The target is the bacterial ribonuclease P protein component, and the binder is a small designed protein.

Target sequence: MGSYSFPKTERLLKRADFLKLSRSGRTKQTRYFIAAMLGSETDTTRLGITVSKRVGNAVERNRIKRIVRDYYRLNRDTISGNRDINIIARKYVASLNNREVRDELGKLFKKIVRSDG

Starting binder sequence: SEEETKLLKKLVPALREVLVKMFAEEGVEVEAVHIFVYKKNGEPRALIIVLDKDGKPVLSDVSITLDEAIEFLRKNGVDVEKVLSQ

The two are predicted to dock like this:
């Protein structure tokens, strides 16, 4: 397959063509969370949290944010290297109690640690 | 470079808009497009995650360079030079 000989199209690129781009290996996910691990430009590790509005009202979203922050503080030493870590809480997390949220974060962090090679 | 990183960040809103339209044309209603700009070996890249209306990742773990972002936007009708001049 020649790299630059393909007919050019004026239509929007299809999803399939976009999926041919490089996989980063920088995301890990469970049913409840997605983690994006970004290379650090600093000598510190920082946490970003995004909670889907479909999780619920502000009280419910803040519950999830607090649990994620607390879990990170207690478990940040298990993650090697300096990284900016962005955790996206998917809508399904709304159905979980606090213990279940922590358990699911444990599963997510385990995936992150194993991928550090 | 820092300048290339700033350029890629300027393209993020256009990338989001095009991705929403692209998935809509395939019958996929997008809940969110998350784009994170970072560096790998000194070169800026954008990590892209697209979630459908059910919160399912329909695109994840995709990382593109500044050049790839420019090419994608141009192929989708975006005047990249105009976006970058703002």
């Amino acid at each position: 397959m020649g790299s630059y000989s393909f007919p050019k199209t004026e239509r929007l690129l299809k999803r399939a063509d976009f999926l041919k781009l490089s996989r980063s290996g920088r995301t890990k996910q469970t049913r409840y969370f997605i983690a994006a691990m970004l290379g650090s430009e600093t000598d510190t590790t920082r946490l970003g949290i995004t909670v889907s509005k479909r999780v619920g009202n502000a009280v419910e979203r803040n519950r999830i944010k607090r649990i994620v922050r607390d879990y990170y503080r207690l478990n940040r030493d298990t993650i090697s290297g300096n990284r900016d870590i962005n955790i996206i809480a998917r809508k399904y997390v709304a159905s979980l109690n606090n213990r279940e949220v922590r358990d699911e974060l444990g599963k997510l962090f385990k995936k992150i640690v194993r991928s550090d090679g | 470079s820092e300048e290339e990183t700033k350029l890629l960040k300027k393209l993020v809103p256009a990338l989001r808009e095009v991705l929403v339209k692209m998935f809509a044309e395939e019958g996929v209603e997008v809940e969110a497009v998350h784009i994170f700009v970072y560096k790998k070996n000194g070169e800026p890249r954008a990590l892209i995650i697209v979630l459908d209306k059910d919160g399912k990742p329909v695109l994840s773990d995709v990382s593109i360079t500044l050049d790839e972002a420019i090419e994608f936007l141009r192929k989708n009708g975006v005047d990249v030079e105009k976006v970058l001049s703002q």

Every structure and every outcome described here is computed, and no experiment has yet tested any of them.

Q: Start with helix 1 of the binder. How would you classify the p.Lys21Glu variant: affinity-enhancing, affinity-reducing or neutral toward the target?

A: Neutral, by prediction, so the starting design remains the running best. Lys21 has no steady contact with the target, and neither does Glu21. The edit reverses a charge, but probably too far from the target to matter much. Small shifts appear elsewhere: the binder's Tyr38 loses its contacts with the target's Arg26, while Leu51 gains one with Ile34.

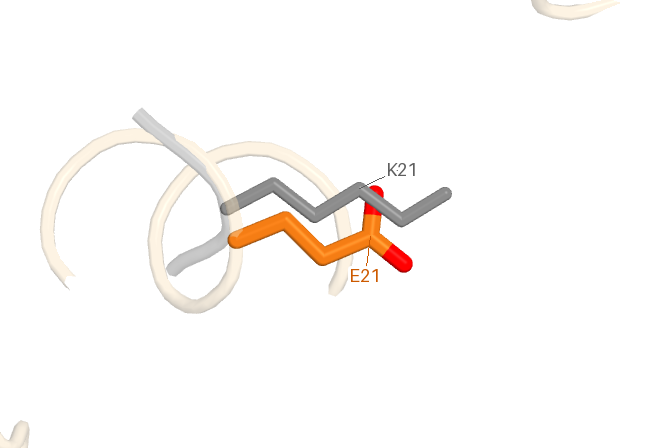
Close-up of p.Lys21Glu, with the old side chain in gray, the new one in orange and no target residue near enough to be drawn. Dashes in these pictures mark polar contacts in a single prediction; a bond that most other predictions lack is treated as absent in the text.

Q: Now strand 2. Can we order p.Leu47Ala without worrying about losing binding?

A: No, binding likely drops, and the starting design stays in place. Leu47 lies against the target's Thr27, Ala36 and Leu38; Ala47 keeps only Leu38. The likely reason is size, since alanine is too small to fill the space leucine occupied. Nearby, Tyr38 loses its hold on Arg26, and Asp61 loses a hydrogen bond to Ser24.

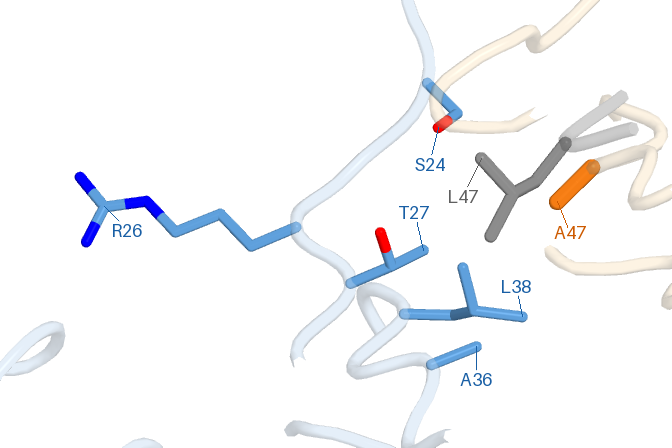
Close-up of p.Leu47Ala beside the target's Ser24, Arg26, Thr27, Ala36 and Leu38.

Q: Here are three edits at once. Pick the right word for the predicted binding of p.Glu26Lys + p.Asp61Lys + p.Phe72Tyr: stronger or weaker?

A: Weaker, so the running best is unchanged. In helix 1, Glu26 forms a salt bridge, a pairing of opposite charges, with the target's Arg15; Lys26 merely grazes Leu19. In a loop, Asp61 hydrogen-bonds along the target's Ser24 to Thr27 stretch, and Lys61 keeps only slight contacts there. In helix 2, Tyr72 still rests on Phe18 but leaves Leu13. Swapping acids for lysines near a basic surface probably hurts, though the three edits share the blame.

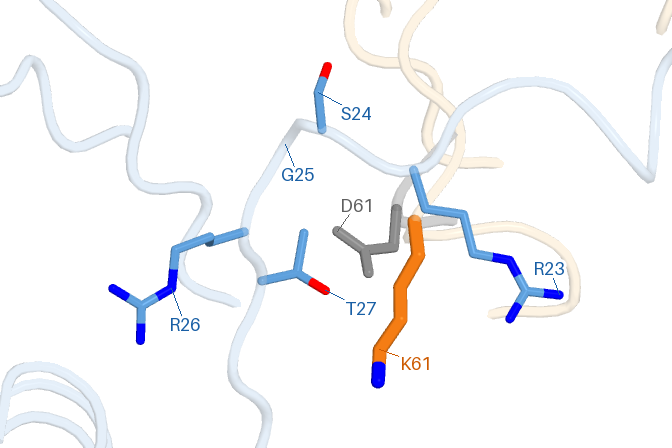
Close-up of p.Asp61Lys beside the target's Arg23, Ser24, Gly25, Arg26 and Thr27.

Q: Would p.Lys40Gln + p.Ser63Asn likely compromise the hold of the binder on the target?

A: Unlikely; the predicted hold stays about the same, and nothing is carried forward. On strand 1, Lys40 and Gln40 both touch Arg26 only lightly. On strand 3, Asn63 keeps the backbone pairing with the target's Ser22 and the contact with Ser24. Both edits exchange one polar side chain for another, which may be why so little changes.

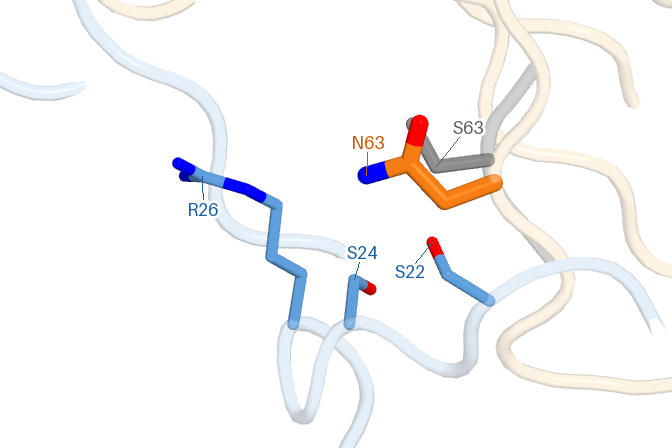
Close-up of p.Ser63Asn beside the target's Ser22, Ser24 and Arg26.

Q: Back to position 47, with company. How would you classify the p.Leu47Val + p.Lys53Glu + p.Val58Asn variant?

A: Affinity-reducing, and by a large predicted margin, so the running best stands. The model finds no placement it trusts, so there are no new contacts to read. Before the edits, Leu47 packs against Thr27, Ala36 and Leu38, the loop residue Lys53 bonds through its backbone to Arg54, and Val58 lightly touches Arg15. Valine is smaller than leucine, which may contribute, but this variant cannot separate the three edits.

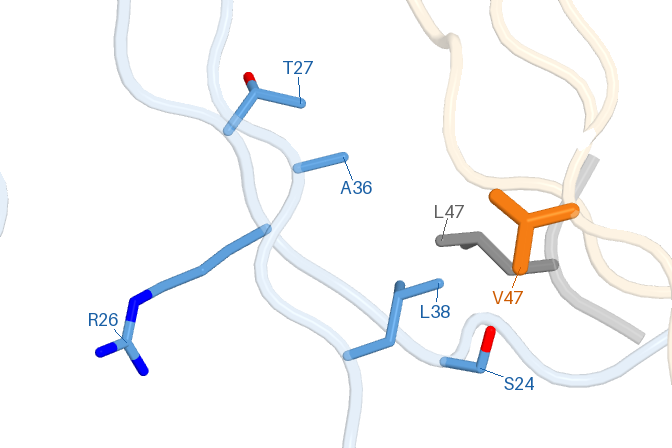
Close-up of p.Leu47Val beside the target's Ser24, Arg26, Thr27, Ala36 and Leu38.

Q: Take one of those edits alone. Can we order p.Lys53Glu without worrying about losing binding?

A: Yes, binding should hold steady, though with no gain to carry forward. The contact at position 53 is a hydrogen bond from the binder's own backbone to the target's Arg54, and it survives the edit. A bond that doesn't use the side chain is probably less sensitive to which side chain is there. On its own, then, this edit doesn't account for the large predicted loss we just saw.

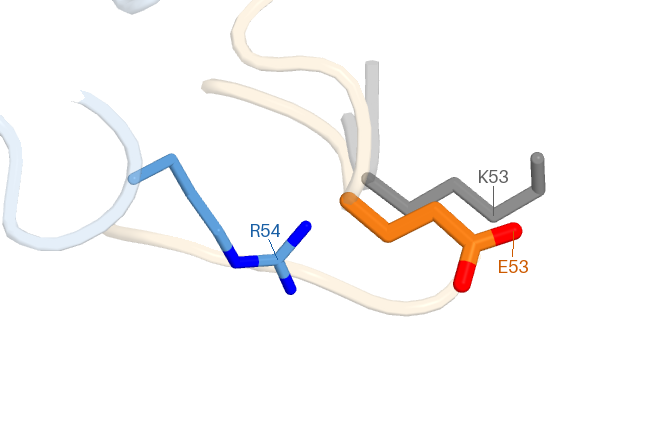
Close-up of p.Lys53Glu beside the target's Arg54.

Q: On strand 1, pick the right word for the predicted binding of the p.Glu31Arg variant: stronger or weaker?

A: Weaker, and the starting design remains the running best. Glu31 hydrogen-bonds to the target's Ser52 and lies against Arg54. Arg31 still lies against Arg54 but loses the bond to Ser52. Two positive charges now sit close together, and their repulsion is the likely cost.

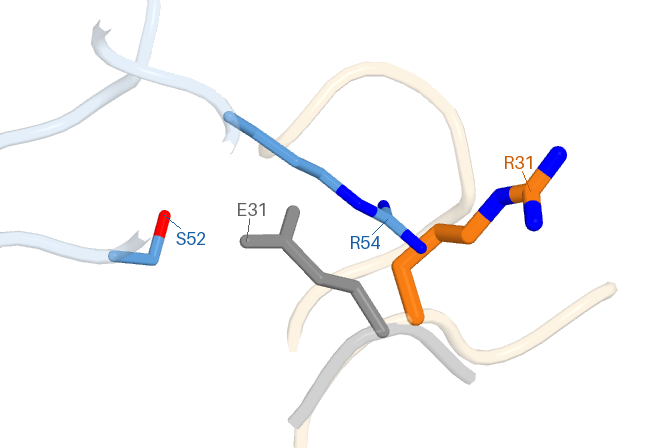
Close-up of p.Glu31Arg beside the target's Ser52 and Arg54.

Q: Would p.Lys40Glu likely compromise the hold of the binder on the target?

A: Unlikely; the hold is predicted to tighten, and this variant becomes the running best. Lys40 only brushed the target's Arg26, whereas Glu40 forms a salt bridge with it. Replacing like charges with opposite ones is the probable benefit. It comes despite two lost contacts elsewhere: Leu47 with Thr27, and Phe72 with Leu13.

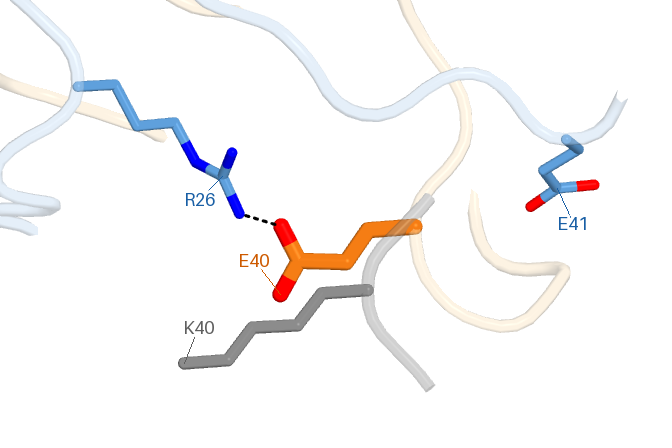
Close-up of p.Lys40Glu beside the target's Arg26 and Glu41.

Q: With Glu40 in place, how would you classify p.Met22Leu + p.Glu43Arg?

A: Neutral, as predicted, so the running best keeps Met22 and Glu43. In helix 1, Met22 packs against the target's Arg15, while Leu22 packs against Leu12 instead. Both side chains are greasy and of similar bulk, which probably makes the exchange an even one. On strand 2, residue 43 has no steady contact with the target either before or after.

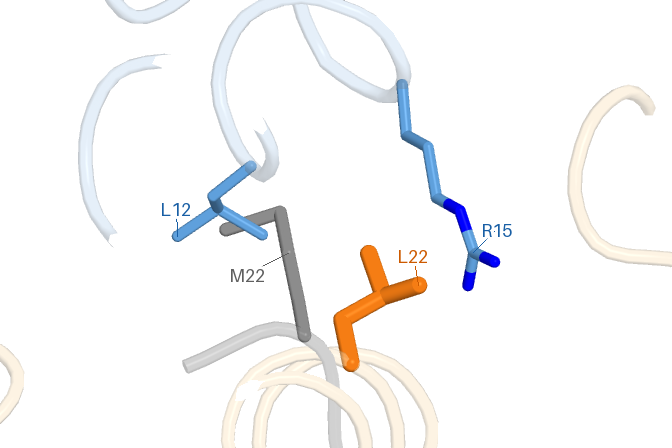
Close-up of p.Met22Leu beside the target's Leu12 and Arg15.

Q: Near the end of helix 2, can we order p.Asn76Gln without worrying about losing binding?

A: Yes, binding should hold steady, and the running best is unchanged. Asn76 lightly touches the target's Lys14, and Gln76 lightly touches Leu13. The two side chains carry the same polar group and differ only in length. With so little contact in either case, a small effect is what we might expect.

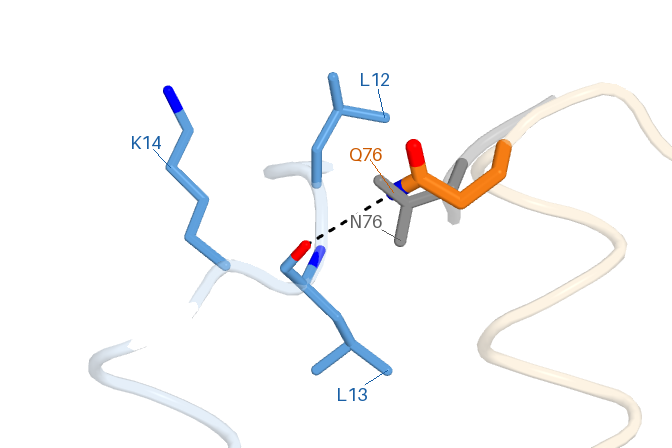
Close-up of p.Asn76Gln beside the target's Leu12, Leu13 and Lys14.

Q: Pick the right word for the predicted binding of p.Lys56Glu + p.Val62Ser: stronger or weaker?

A: Stronger, and both edits join the running best. In a loop, Lys56 only touched the target's Arg90; Glu56 forms a salt bridge with it and a hydrogen bond to Tyr92. On strand 3, Val62 gives up its packing on Phe18 and Leu19, and Ser62 just meets Ser22. The new charge pairing at 56 is the likelier source of the gain, but the edits were not tested apart. Glu25 and Glu26 also gain salt bridges, with Arg15 and Arg11.

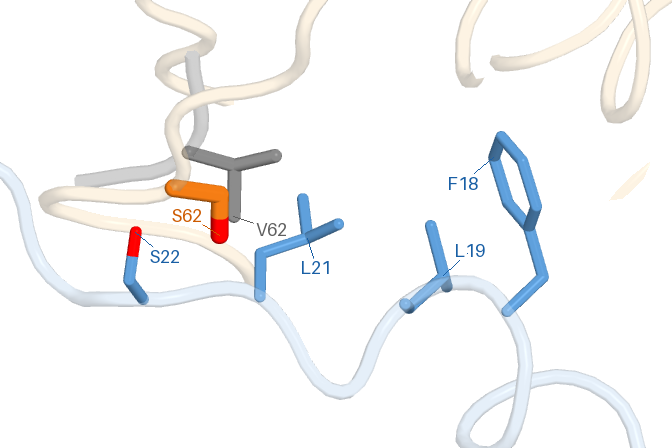
Close-up of p.Val62Ser beside the target's Phe18, Leu19, Leu21 and Ser22.

Q: Would p.Lys21Glu + p.Glu25Asp + p.Glu68Ser likely compromise the hold of the binder on the target?

A: Unlikely; the predicted hold stays about the same, and none of the three is kept. The binder shifts on the target, so contacts are exchanged in several places. Asp25 loses the salt bridge with Arg15 and Glu26 loses the one with Arg11, while Met22 gains Phe18 and Phe23 gains Arg15. In helix 2, residue 68 has only slight contact before and after. Gains and losses may roughly cancel.

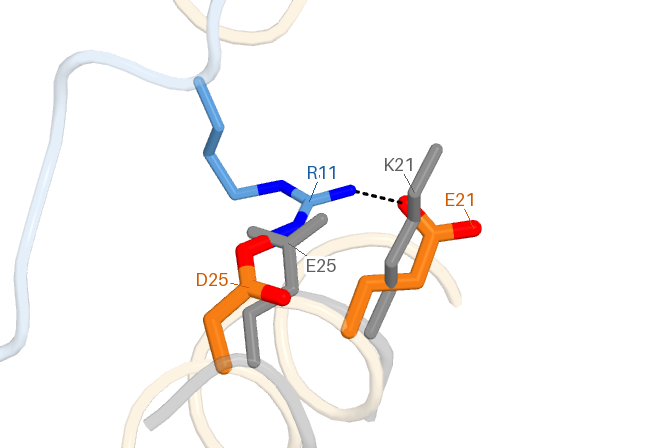
Close-up of p.Glu25Asp and p.Lys21Glu beside the target's Arg11, with the old binder laid onto the new pose.

Q: Suppose we put the lysine back at position 40. How would you classify p.Glu40Lys?

A: Neutral, by prediction, so the running best keeps Glu40. That is a surprise, because Lys40 gives up the salt bridge with Arg26 and returns to a light touch. Ser60 gains a hydrogen bond to Arg23, but Glu26 loses its salt bridge with Arg11. The contacts don't explain the even result. The value of Glu40 may depend on what else the design contains.

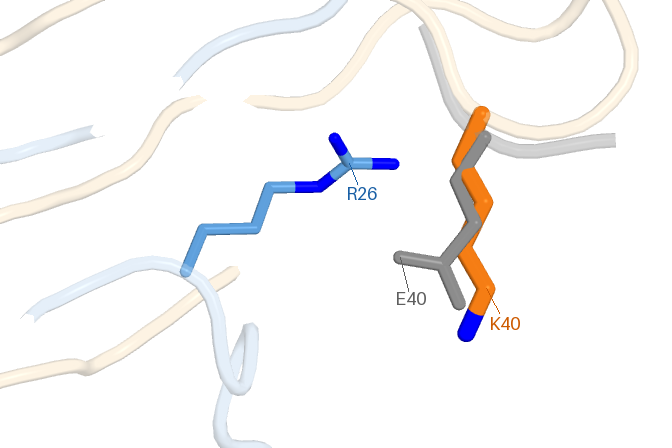
Close-up of p.Glu40Lys beside the target's Arg26.

Q: Can we order p.Phe36Met + p.Pro57Tyr + p.Asp61Ser without worrying about losing binding?

A: No, binding likely drops, and by a lot, so the running best stands. Again the model offers no trustworthy placement. Beforehand, Phe36 on strand 1 packs against the target's Ala36, Leu38, Asn86 and Ile88. Pro57 lightly touches Gln29 and Arg90, and Asp61 holds the Ser24 to Thr27 stretch through several hydrogen bonds. Serine lacks aspartate's negative charge, which may contribute, but no single edit can be blamed.

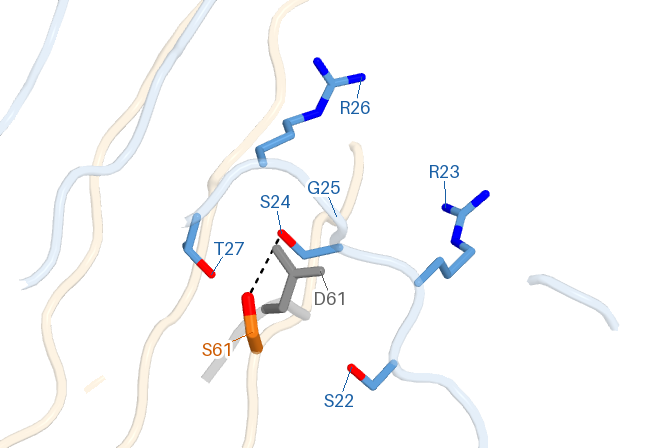
Close-up of p.Asp61Ser beside the target's Ser22, Arg23, Ser24, Gly25, Arg26 and Thr27.

Q: Pick the right word for the predicted binding of the p.Glu25Asp variant, now on its own: stronger or weaker?

A: Neither; about equal, so Glu25 stays in the running best. Asp25 keeps the salt bridge with the target's Arg15. Aspartate is shorter than glutamate but has the same charge, and that is probably what counts here. Glu26 loses its salt bridge with Arg11, at no clear predicted cost.

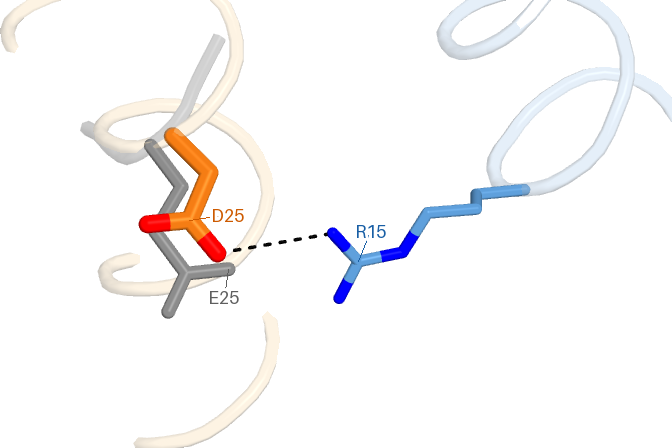
Close-up of p.Glu25Asp beside the target's Arg15.

Q: Would p.Glu56Phe + p.Asp61Ser + p.Phe72Arg likely compromise the hold of the binder on the target?

A: Yes, very likely, with a large predicted loss, and the running best is unchanged. Phe56 loses the salt bridge with Arg90 and the bond to Tyr92. Ser61 retains one hydrogen bond, to Thr27, out of the many Asp61 made. Arg72 still packs on Phe18. Removing two negative charges beside a basic surface is a plausible cause, though the edits came together.

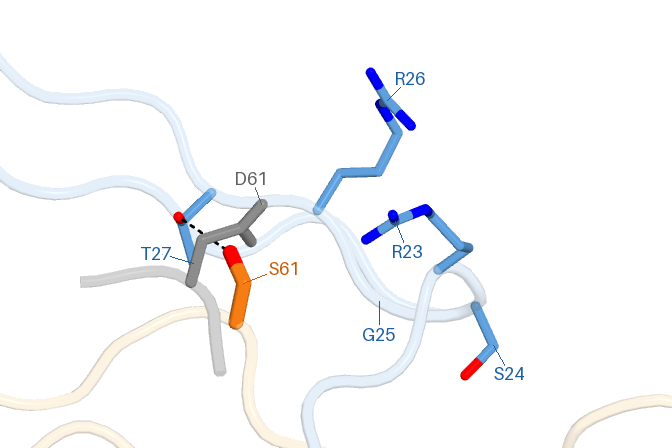
Close-up of p.Asp61Ser beside the target's Arg23, Ser24, Gly25, Arg26 and Thr27.

Q: How would you classify the p.Glu26Asp variant?

A: Neutral, as modelled, so Glu26 remains. Glu26 forms salt bridges with the target's Arg11 and Arg15 and packs on Arg11 and Leu12; Asp26 keeps only the packing on Leu12. The shorter side chain may simply reach less far. Going by the lost contacts alone, a drop might have been expected, and nothing in the new ones explains the even prediction.

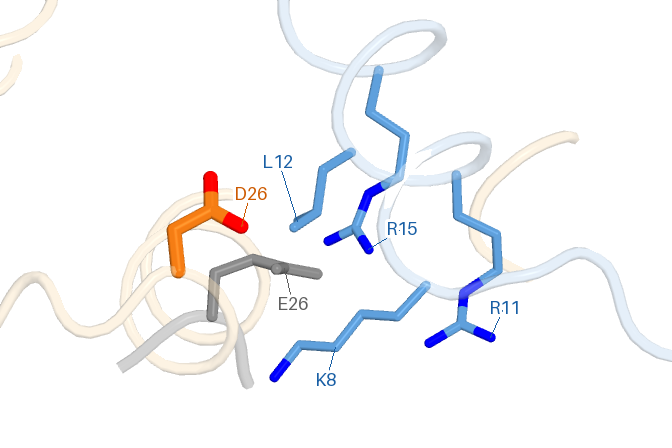
Close-up of p.Glu26Asp beside the target's Lys8, Arg11, Leu12 and Arg15.

Q: Can we order p.Lys21Glu + p.Glu68Ser + p.Phe72Thr without worrying about losing binding?

A: Yes, binding should improve, and all three edits enter the running best. Residue 21 still has no steady contact, and Ser68 only touches Leu19 and Lys20. Thr72 gives up the packing on Phe18 for a light touch on Leu19. Meanwhile Met22 picks up Phe18, Leu59 picks up Leu21, and Glu71 forms a salt bridge with Lys20. That new charge pairing may help, but the gain belongs to the trio.

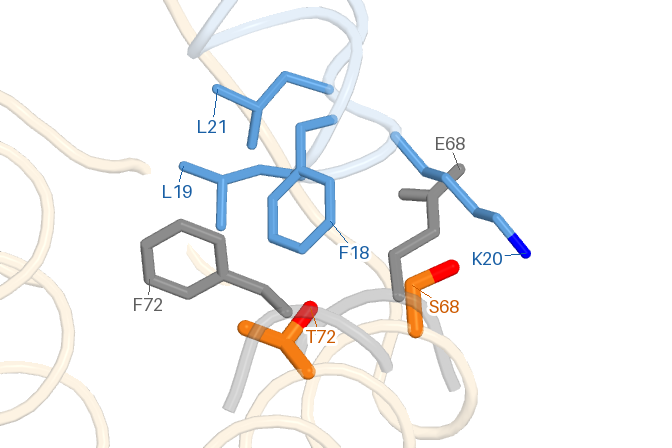
Close-up of p.Phe72Thr and p.Glu68Ser beside the target's Phe18, Leu19, Lys20 and Leu21.

This last variant is the overall best, predicted to bind far better than the starting design. It carries p.Lys21Glu + p.Lys40Glu + p.Lys56Glu + p.Val62Ser + p.Glu68Ser + p.Phe72Thr.

Final binder sequence: SEEETKLLKKLVPALREVLVEMFAEEGVEVEAVHIFVYKENGEPRALIIVLDKDGEPVLSDSSITLDSAIETLRKNGVDVEKVLSQ

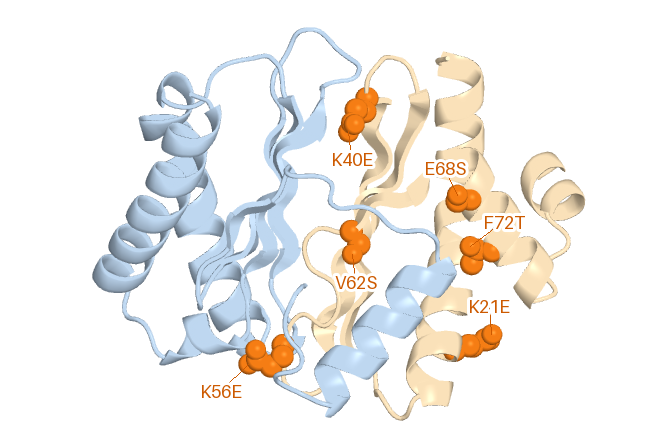
The whole final complex, with the target in pale blue, the binder in pale orange and the side chains that differ from the start as orange spheres.

So what does this target want from a binder? The predictions favor acidic side chains facing its many arginines and lysines. Position 31 favors glutamate over arginine, the clearest single-edit case. Glutamate at 56 appears in a winning pair, and its loss in a losing trio. Glutamate at 40 helps at first, yet reverting it later costs nothing clear, so hold that lesson loosely. Aspartate at 61 looks important for gripping Ser24 to Thr27: lysine and serine there appear only in losing variants, but always with other edits.

The predictions also favor a greasy core on the strands. Position 47 wants leucine's bulk; alanine alone weakens the predicted hold, and valine appears in a failing trio. Phe36 is best left alone, though its one replacement was never isolated.

Elsewhere there is freedom. Positions 25 and 26 accept either acid, position 53 accepts lysine or glutamate, and position 76 accepts asparagine or glutamine. Position 72 doesn't seem to need an aromatic ring, and position 62 can be serine, although both lessons come from combined edits. What to avoid, then, is positive charge against the basic surface, a shrunken side chain at 47, and changes to Asp61 without a strong reason.